# Fitting a nanobody to a DUF1883 protein, swap by swap

The surface this nanobody covers is a patch of beta strands and neighbouring loops on a DUF1883 domain-containing protein. It mixes greasy side chains with acidic and basic ones, and includes a short stretch of glycines.

Target sequence: MKFVHQREHLNEDDLVVIECSQTCNIRLMNDANFRSFKNGGRHTYHGGAFDKFPAKIAAPSTGFWNITIDTSGRKPSANAGHKPQFTHSIKIVRRSTSRLS

Starting nanobody: EVQLVESGGGLVQPGGSLRLSCAASGFSLSSIRLIGWVRRAPGKGEELVAYFFRRIGYTDYADSVKGRFTISADISKNTAYLQMNSLRVEDTAVYYCAKGDPYGPGSFEHWGQGTLVTVSS

In silico complex, binder last:
Amino acid sequence: MKFVHQREHLNEDDLVVIECSQTCNIRLMNDANFRSFKNGGRHTYHGGAFDKFPAKIAAPSTGFWNITIDTSGRKPSANAGHKPQFTHSIKIVRRSTSRLS
Amino acid sequence: EVQLVESGGGLVQPGGSLRLSCAASGFSLSSIRLIGWVRRAPGKGEELVAYFFRRIGYTDYADSVKGRFTISADISKNTAYLQMNSLRVEDTAVYYCAKGDPYGPGSFEHWGQGTLVTVSS
Repeated sequence: MKFVHQREHLNEDDLVVIECSQTCNIRLMNDANFRSFKNGGRHTYHGGAFDKFPAKIAAPSTGFWNITIDTSGRKPSANAGHKPQFTHSIKIVRRSTSRLS
Repeated sequence: EVQLVESGGGLVQPGGSLRLSCAASGFSLSSIRLIGWVRRAPGKGEELVAYFFRRIGYTDYADSVKGRFTISADISKNTAYLQMNSLRVEDTAVYYCAKGDPYGPGSFEHWGQGTLVTVSS
């Protein structure tokens, strides 16, 4: 299975902000669930299918999280002269202390 | 008995201002992650106009209202607000306050009854 993968340490409520060029599946998984996901096994995740962007998913707890993006369940782009390529961005908005005086 | 009760809607001329209130009961606004304002206009679906993820101070607005609307909250009054300035006829809608957790698409789980805003000359 083809997917974008980025492993990040996130604090609880850090916000993962994602842009995609098309509808995509975005998942946030701990390491154990990510291993199961890679192996085609049962897994749990936060996220889902997003068709509007930016997509926003908060980390449910502090720890390492695996962010994945894929287009499974979508027809592959026809390779007959189609220009669209899948593009994406992942940004992390962290809880800020800069608001303190 | 989780409730959200909107108020402050009404009739206003273009260019005018209104402040909508969302009084929360059955829970504290300090305990939630996400609050937002959604509007439904005649002939349109629902539009998320303002989004506030309280614990990190993150706000976002629909492009159609950026620079004119401001979401805020007063924890001591357990009330969220939407300040609407420079109102336009296309802002006419029923406005709903909603709360939830930003864990995926469809993050809002509890909704108020709505308050009508009519912008006309």

Every structure and change in binding described here is computed, not measured. Each variant makes swaps in the current lead, initially the starting nanobody, and is compared with it. Residues are numbered sequentially along each chain, without an antibody scheme, and the nanobody's binding loops are called CDR1, CDR2 and CDR3.

## 1. What does swapping proline 105 to valine do?

Prediction: The variant ranks worse. Valine keeps this CDR3 position hydrophobic but lacks the ring that restrains the backbone, so the loop may loosen. Neither design can be placed reliably on the target, leaving no contacts to test that idea.

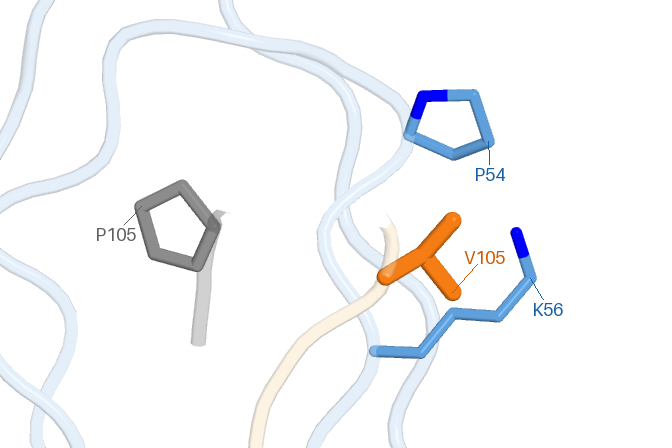
Proline 105 (gray) to valine (orange), with target Pro54 and Lys56 in blue and the old binder laid onto the new pose. Each close-up shows one of several predicted models, with close polar atoms joined by dashes; the text counts only contacts that most of the models share.

## 2. How about proline 105 to methionine?

Prediction: This swap is also expected to hurt. The binding position remains uncertain, but a long, flexible side chain falls behind just as a branched one does, which suggests that greasiness alone cannot replace proline.

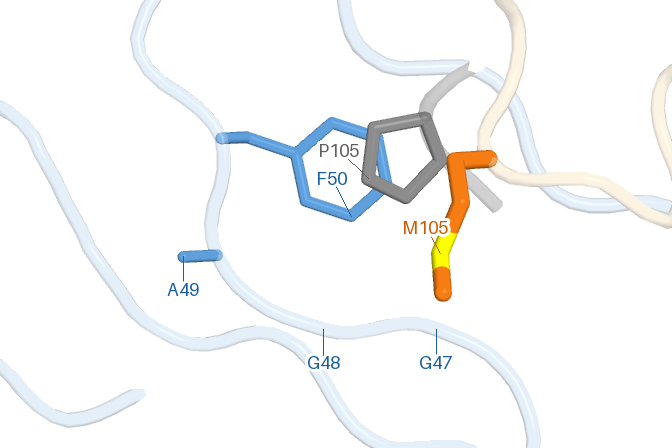
Proline 105 to methionine, with target Gly47, Gly48, Ala49 and Phe50.

## 3. What comes of arginine 33 to lysine, isoleucine 56 to glycine and tyrosine 58 to methionine?

Prediction: Together they rank worse, and the starting nanobody remains the current lead. CDR1 keeps its positive charge, while CDR2 loses a branched side chain and an aromatic ring. Without a dependable complex, contacts cannot explain the result.

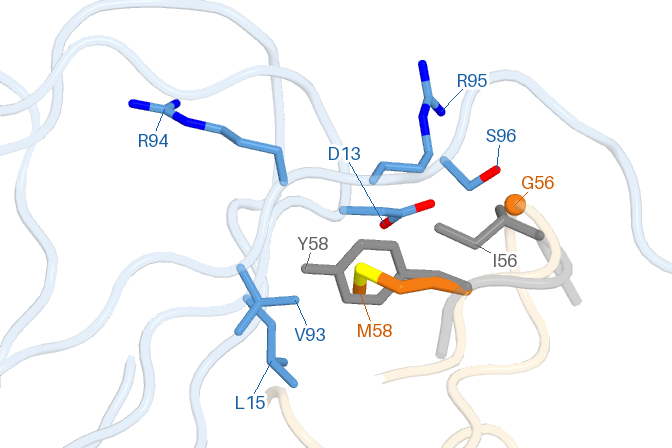
Tyrosine 58 to methionine and isoleucine 56 to glycine, with target Asp13, Leu15 and Arg95 and the old binder laid onto the new pose.

## 4. How does tyrosine 51 to tryptophan fare?

Prediction: It ranks far better and becomes the current lead. The nanobody now settles into a credible position, with Trp51 of CDR2 against target Lys56. A broad aromatic ring suits the hydrocarbon stem of lysine, though that contact need not be the reason for the gain.

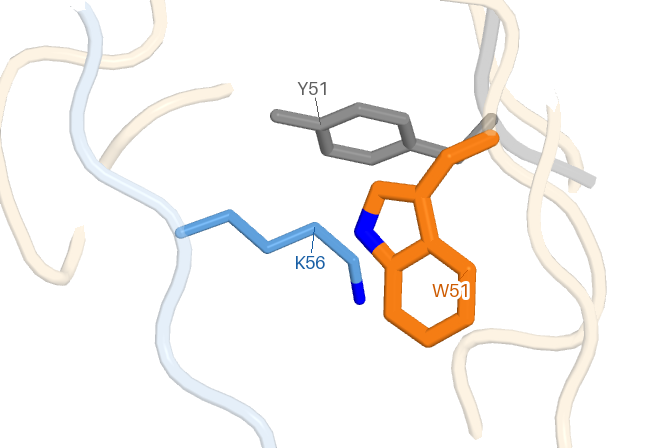
Tyrosine 51 to tryptophan, with target Lys56.

## 5. What about tryptophan 51 to alanine, phenylalanine 52 to leucine and isoleucine 56 to threonine?

Prediction: These swaps are expected to help, and all three carry forward into the current lead. Ala51 gives up the contact with target Lys56, so tryptophan is not essential here. Position 52 has no consistent target contact before or after. Where Ile56 lay against target Asp13 and Arg95, the smaller, more polar Thr56 meets Val93 and Arg95.

Neighbours adjust too. The binder's Tyr58 gains contact with target Val17 and Lys56, while its Arg55 loses a salt bridge to target Glu12 and gains a backbone hydrogen bond to target Ser96. CDR2 may be seated better overall, but no single swap can take the credit.

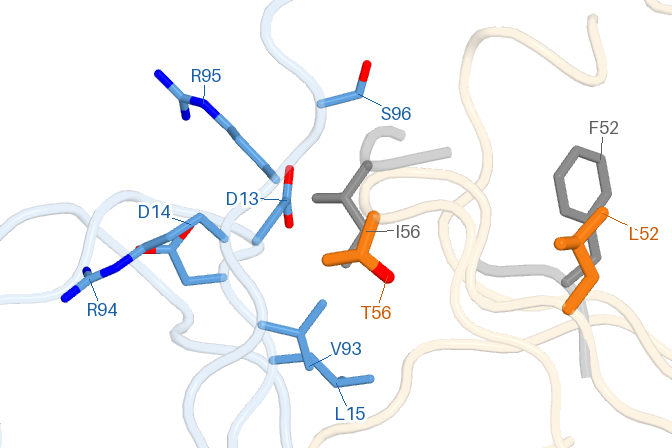
Isoleucine 56 to threonine and phenylalanine 52 to leucine, with target Asp13, Val93, Arg95 and Ser96.

## 6. What happens on swapping tyrosine 103 to isoleucine?

Prediction: The variant ranks far worse. In CDR3, Tyr103 makes a backbone hydrogen bond to target Gly47 and rests against target Ala58 and Pro60. Isoleucine keeps the hydrogen bond but loses the packing. The likely lesson is that the ring's reach and flat face matter, and a shorter, branched side chain cannot supply them.

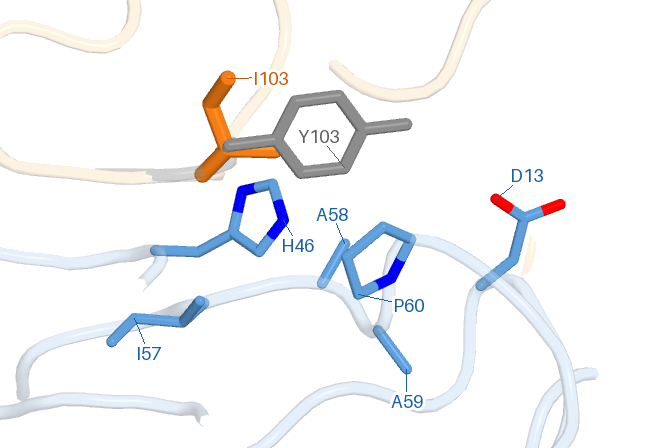
Tyrosine 103 to isoleucine, with target His46, Ala58 and Pro60.

## 7. How do arginine 33 to asparagine, threonine 56 to tryptophan and tyrosine 58 to methionine fare?

Prediction: They are expected to hurt badly. Neutral asparagine cannot reproduce Arg33's salt bridges to target Glu12 and Asp13. Tryptophan may crowd target Val93 and Arg95, and methionine removes the ring lying across target Leu15, Val17 and Lys56. Any of these could explain why the nanobody no longer docks convincingly.

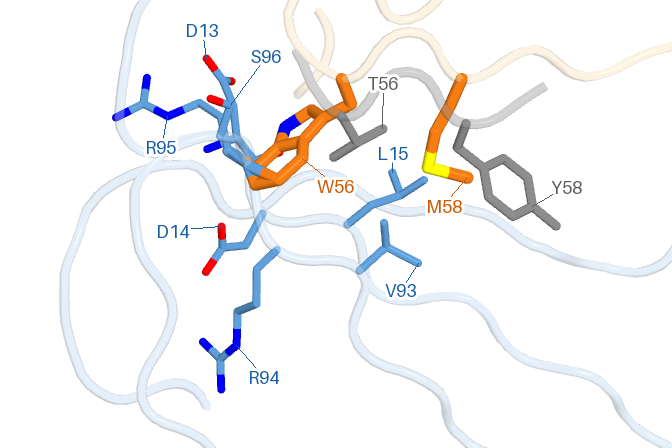
Threonine 56 to tryptophan and tyrosine 58 to methionine, with target Leu15, Val93 and Arg95.

## 8. What follows from phenylalanine 53 to aspartate, arginine 55 to tyrosine and threonine 56 to valine?

Prediction: This CDR2 variant ranks far worse, and its placement is uncertain. In the current lead, Phe53 covers target Leu15 and Lys56, and Arg55 pairs with target Asp13. Putting a charge beside leucine and removing that pairing could both be costly. Valine is a subtler change, replacing threonine's hydroxyl with a methyl group.

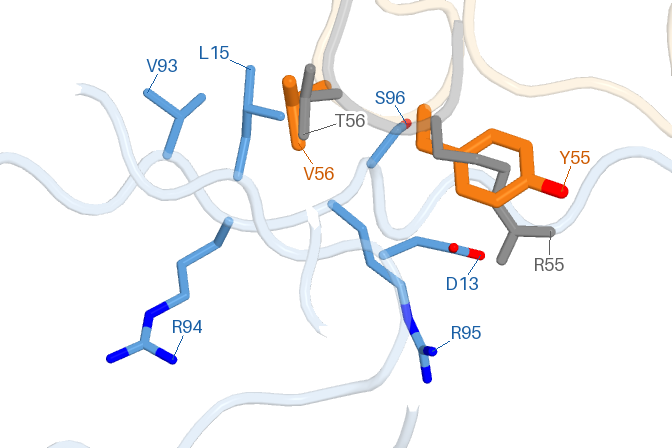
Threonine 56 to valine and arginine 55 to tyrosine, laid onto the earlier design's pose, with target Asp13, Val93 and Arg95.

## 9. What about arginine 55 to phenylalanine, proline 102 to serine and glycine 104 to lysine?

Prediction: The combination is expected to hurt greatly, and no reliable complex emerges. Phenylalanine cannot form the salt bridge to target Asp13. Pro102 sits against target Ala58 and shares a backbone hydrogen bond with it, an arrangement serine may loosen. Gly104 only grazes target Gly47 and Phe50, but there may be little room for lysine.

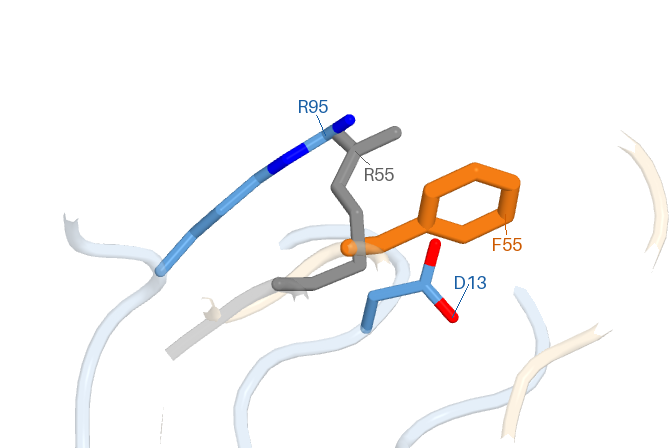
Arginine 55 to phenylalanine, with target Asp13 and Arg95.

## 10. Where do phenylalanine 53 to isoleucine, tyrosine 58 to methionine and proline 102 to phenylalanine rank?

Prediction: They rank far worse, with no clear binding position. The aromatic rings over target Leu15 and Lys56 disappear, and a bulky ring replaces the compact proline at target Ala58. Every replacement is hydrophobic, which suggests that shape matters as well as greasiness.

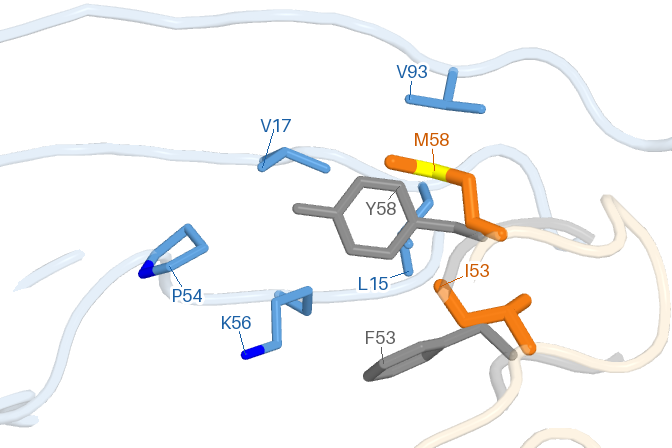
Tyrosine 58 to methionine and phenylalanine 53 to isoleucine, laid onto the earlier design's pose, with target Leu15, Val17 and Lys56.

## 11. What do arginine 33 to tyrosine, proline 102 to leucine and tyrosine 103 to phenylalanine do?

Prediction: These swaps are expected to hurt severely, and the fit becomes uncertain. The binder loses a positive charge facing target Glu12 and Asp13, along with proline's rigidity beside target Ala58. Phenylalanine removes only Tyr103's hydroxyl, but its effect cannot be separated from the others.

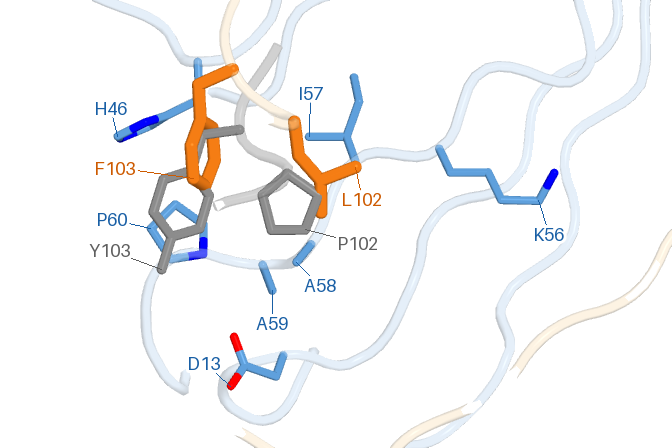
Tyrosine 103 to phenylalanine and proline 102 to leucine, with target Lys56, Ala58 and Pro60.

## 12. How about arginine 33 to tyrosine, arginine 55 to tryptophan and glycine 104 to serine?

Prediction: The result ranks far worse and cannot be positioned with confidence. Both arginines facing target Asp13 become neutral aromatics, probably leaving that acidic spot without a charged partner. Serine may also restrict the bend of CDR3 near target Gly47 and Phe50.

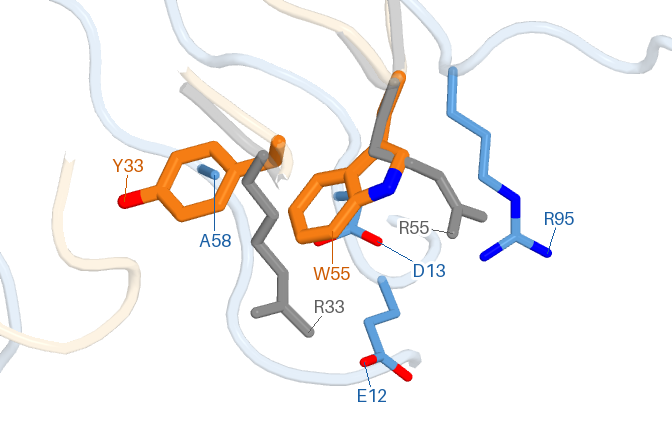
Arginine 55 to tryptophan and arginine 33 to tyrosine, laid onto the earlier design's pose, with target Glu12, Asp13 and Arg95.

## 13. What comes of arginine 33 to tyrosine, aspartate 101 to leucine and proline 105 to glycine?

Prediction: This set is expected to hurt a great deal, leaving no trustworthy complex. Tyrosine again removes the charge that pairs with target Glu12 and Asp13. Glycine deletes the proline ring nestled against target Gly47, Gly48 and Phe50. Asp101 has no lasting target contact, so any effect there may be indirect.

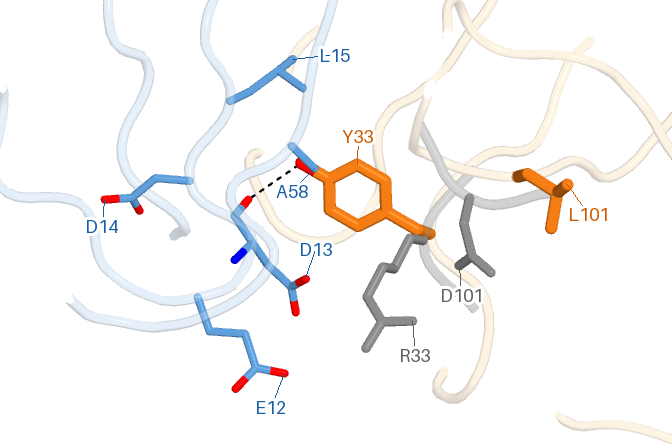
Arginine 33 to tyrosine and aspartate 101 to leucine, with target Glu12, Asp13 and Ala58.

## 14. How do phenylalanine 53 to leucine, tyrosine 103 to arginine and proline 105 to leucine compare?

Prediction: They rank far worse than the current lead. Each swap removes a ring from the interface: Phe53 at target Leu15 and Lys56, Tyr103 at target Ala58 and Pro60, and Pro105 at the target's glycine stretch. The replacements probably fit less snugly, though the complex is too uncertain to show how.

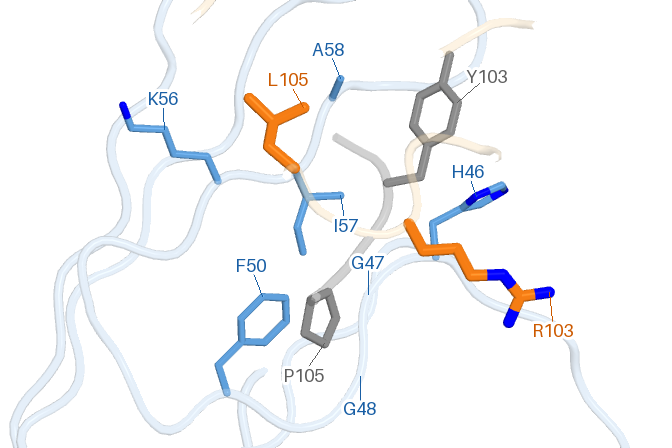
Tyrosine 103 to arginine and proline 105 to leucine, with target Gly47, Gly48, Phe50 and Ala58.

## 15. What happens with arginine 33 to histidine, threonine 56 to isoleucine and proline 105 to glycine?

Prediction: The variant ranks far worse, although its contacts remain readable. His33 touches target Asp13 but forms no salt bridges. Ile56 meets target Asp13, Leu15 and Arg95, leaving Val93, and Gly105 merely brushes the surface around target Gly47 and Phe50.

Elsewhere, the binder's Tyr103 gains a hydrogen bond to target Asp13 and contact with target Ala59. Its Arg55 escapes the like charge of target Arg95, but loses its packing against target Asp13 and its backbone bond to target Ser96. The losses apparently outweigh the gains.

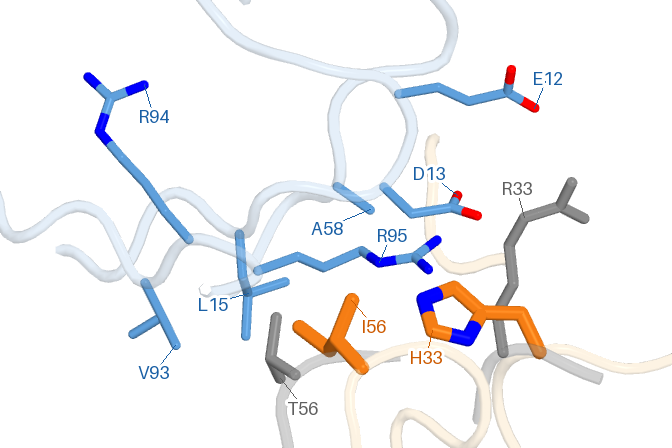
Threonine 56 to isoleucine and arginine 33 to histidine, with target Glu12, Asp13, Leu15 and Arg95.

## 16. What about arginine 33 to lysine, tyrosine 103 to phenylalanine and glycine 104 to glutamate?

Prediction: Together they are expected to hurt sharply, and the docking is unreliable. Lysine keeps the charge but may not span target Glu12 and Asp13 as arginine does. Phenylalanine keeps the ring, while glutamate adds bulk and charge near target Gly47 and Phe50. The blame cannot be assigned to one swap.

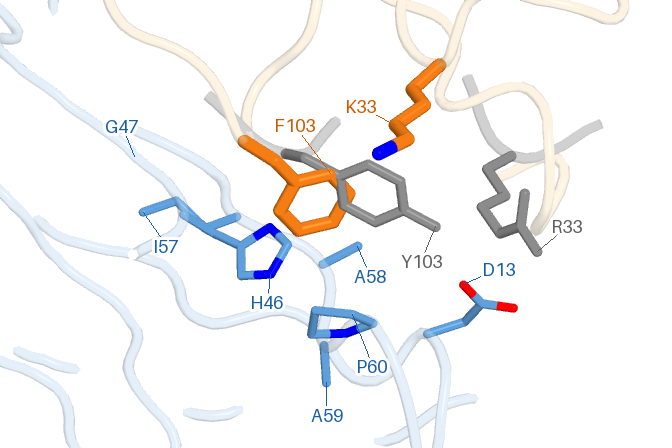
Tyrosine 103 to phenylalanine and arginine 33 to lysine, with target Asp13, Gly47, Ala58 and Pro60.

## What this target wants from a binder

The best design is variant 5, carrying Ala51, Leu52 and Thr56. It ranks far better than the start, and its predicted interface is moderately confident.

Its sequence: EVQLVESGGGLVQPGGSLRLSCAASGFSLSSIRLIGWVRRAPGKGEELVAALFRRTGYTDYADSVKGRFTISADISKNTAYLQMNSLRVEDTAVYYCAKGDPYGPGSFEHWGQGTLVTVSS

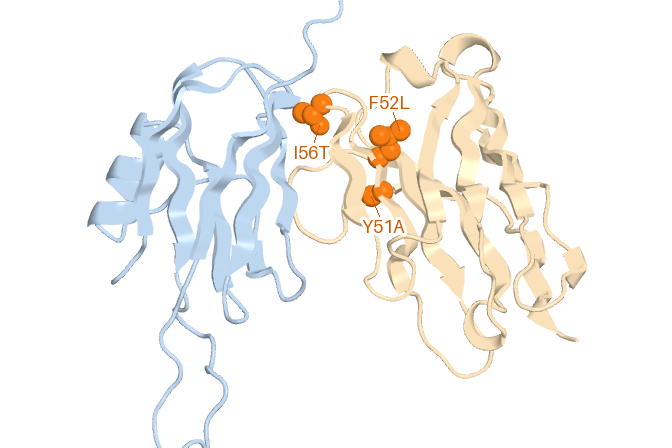
The whole final complex, with the target pale blue, the binder pale orange and side chains that differ from the start as orange spheres.

The predictions favor complementary charges: binder Arg33 facing target Glu12 and Asp13, Arg55 facing target Asp13, and Asp60 facing target Lys56. They also favor aromatic rings at binder positions 53 and 58, over the patch formed by target Leu15, Val17 and Lys56. A small threonine at 56 fits beside target Val93 and Arg95, and position 51 needs no large side chain when accompanied by Leu52 and Thr56.

In CDR3, the favored sequence is Pro102, Tyr103, Gly104 and Pro105, which supplies backbone hydrogen bonds to target Ala58 and Gly47 and lays rings against the surface. Single swaps argue against isoleucine at 103 and, in the starting design, against keeping tyrosine at 51 or using valine or methionine at 105. The remaining cautions rest on combined swaps and are less certain: avoid neutralizing the arginines, enlarging Gly104 or trading the interface rings for side chains that are merely hydrophobic.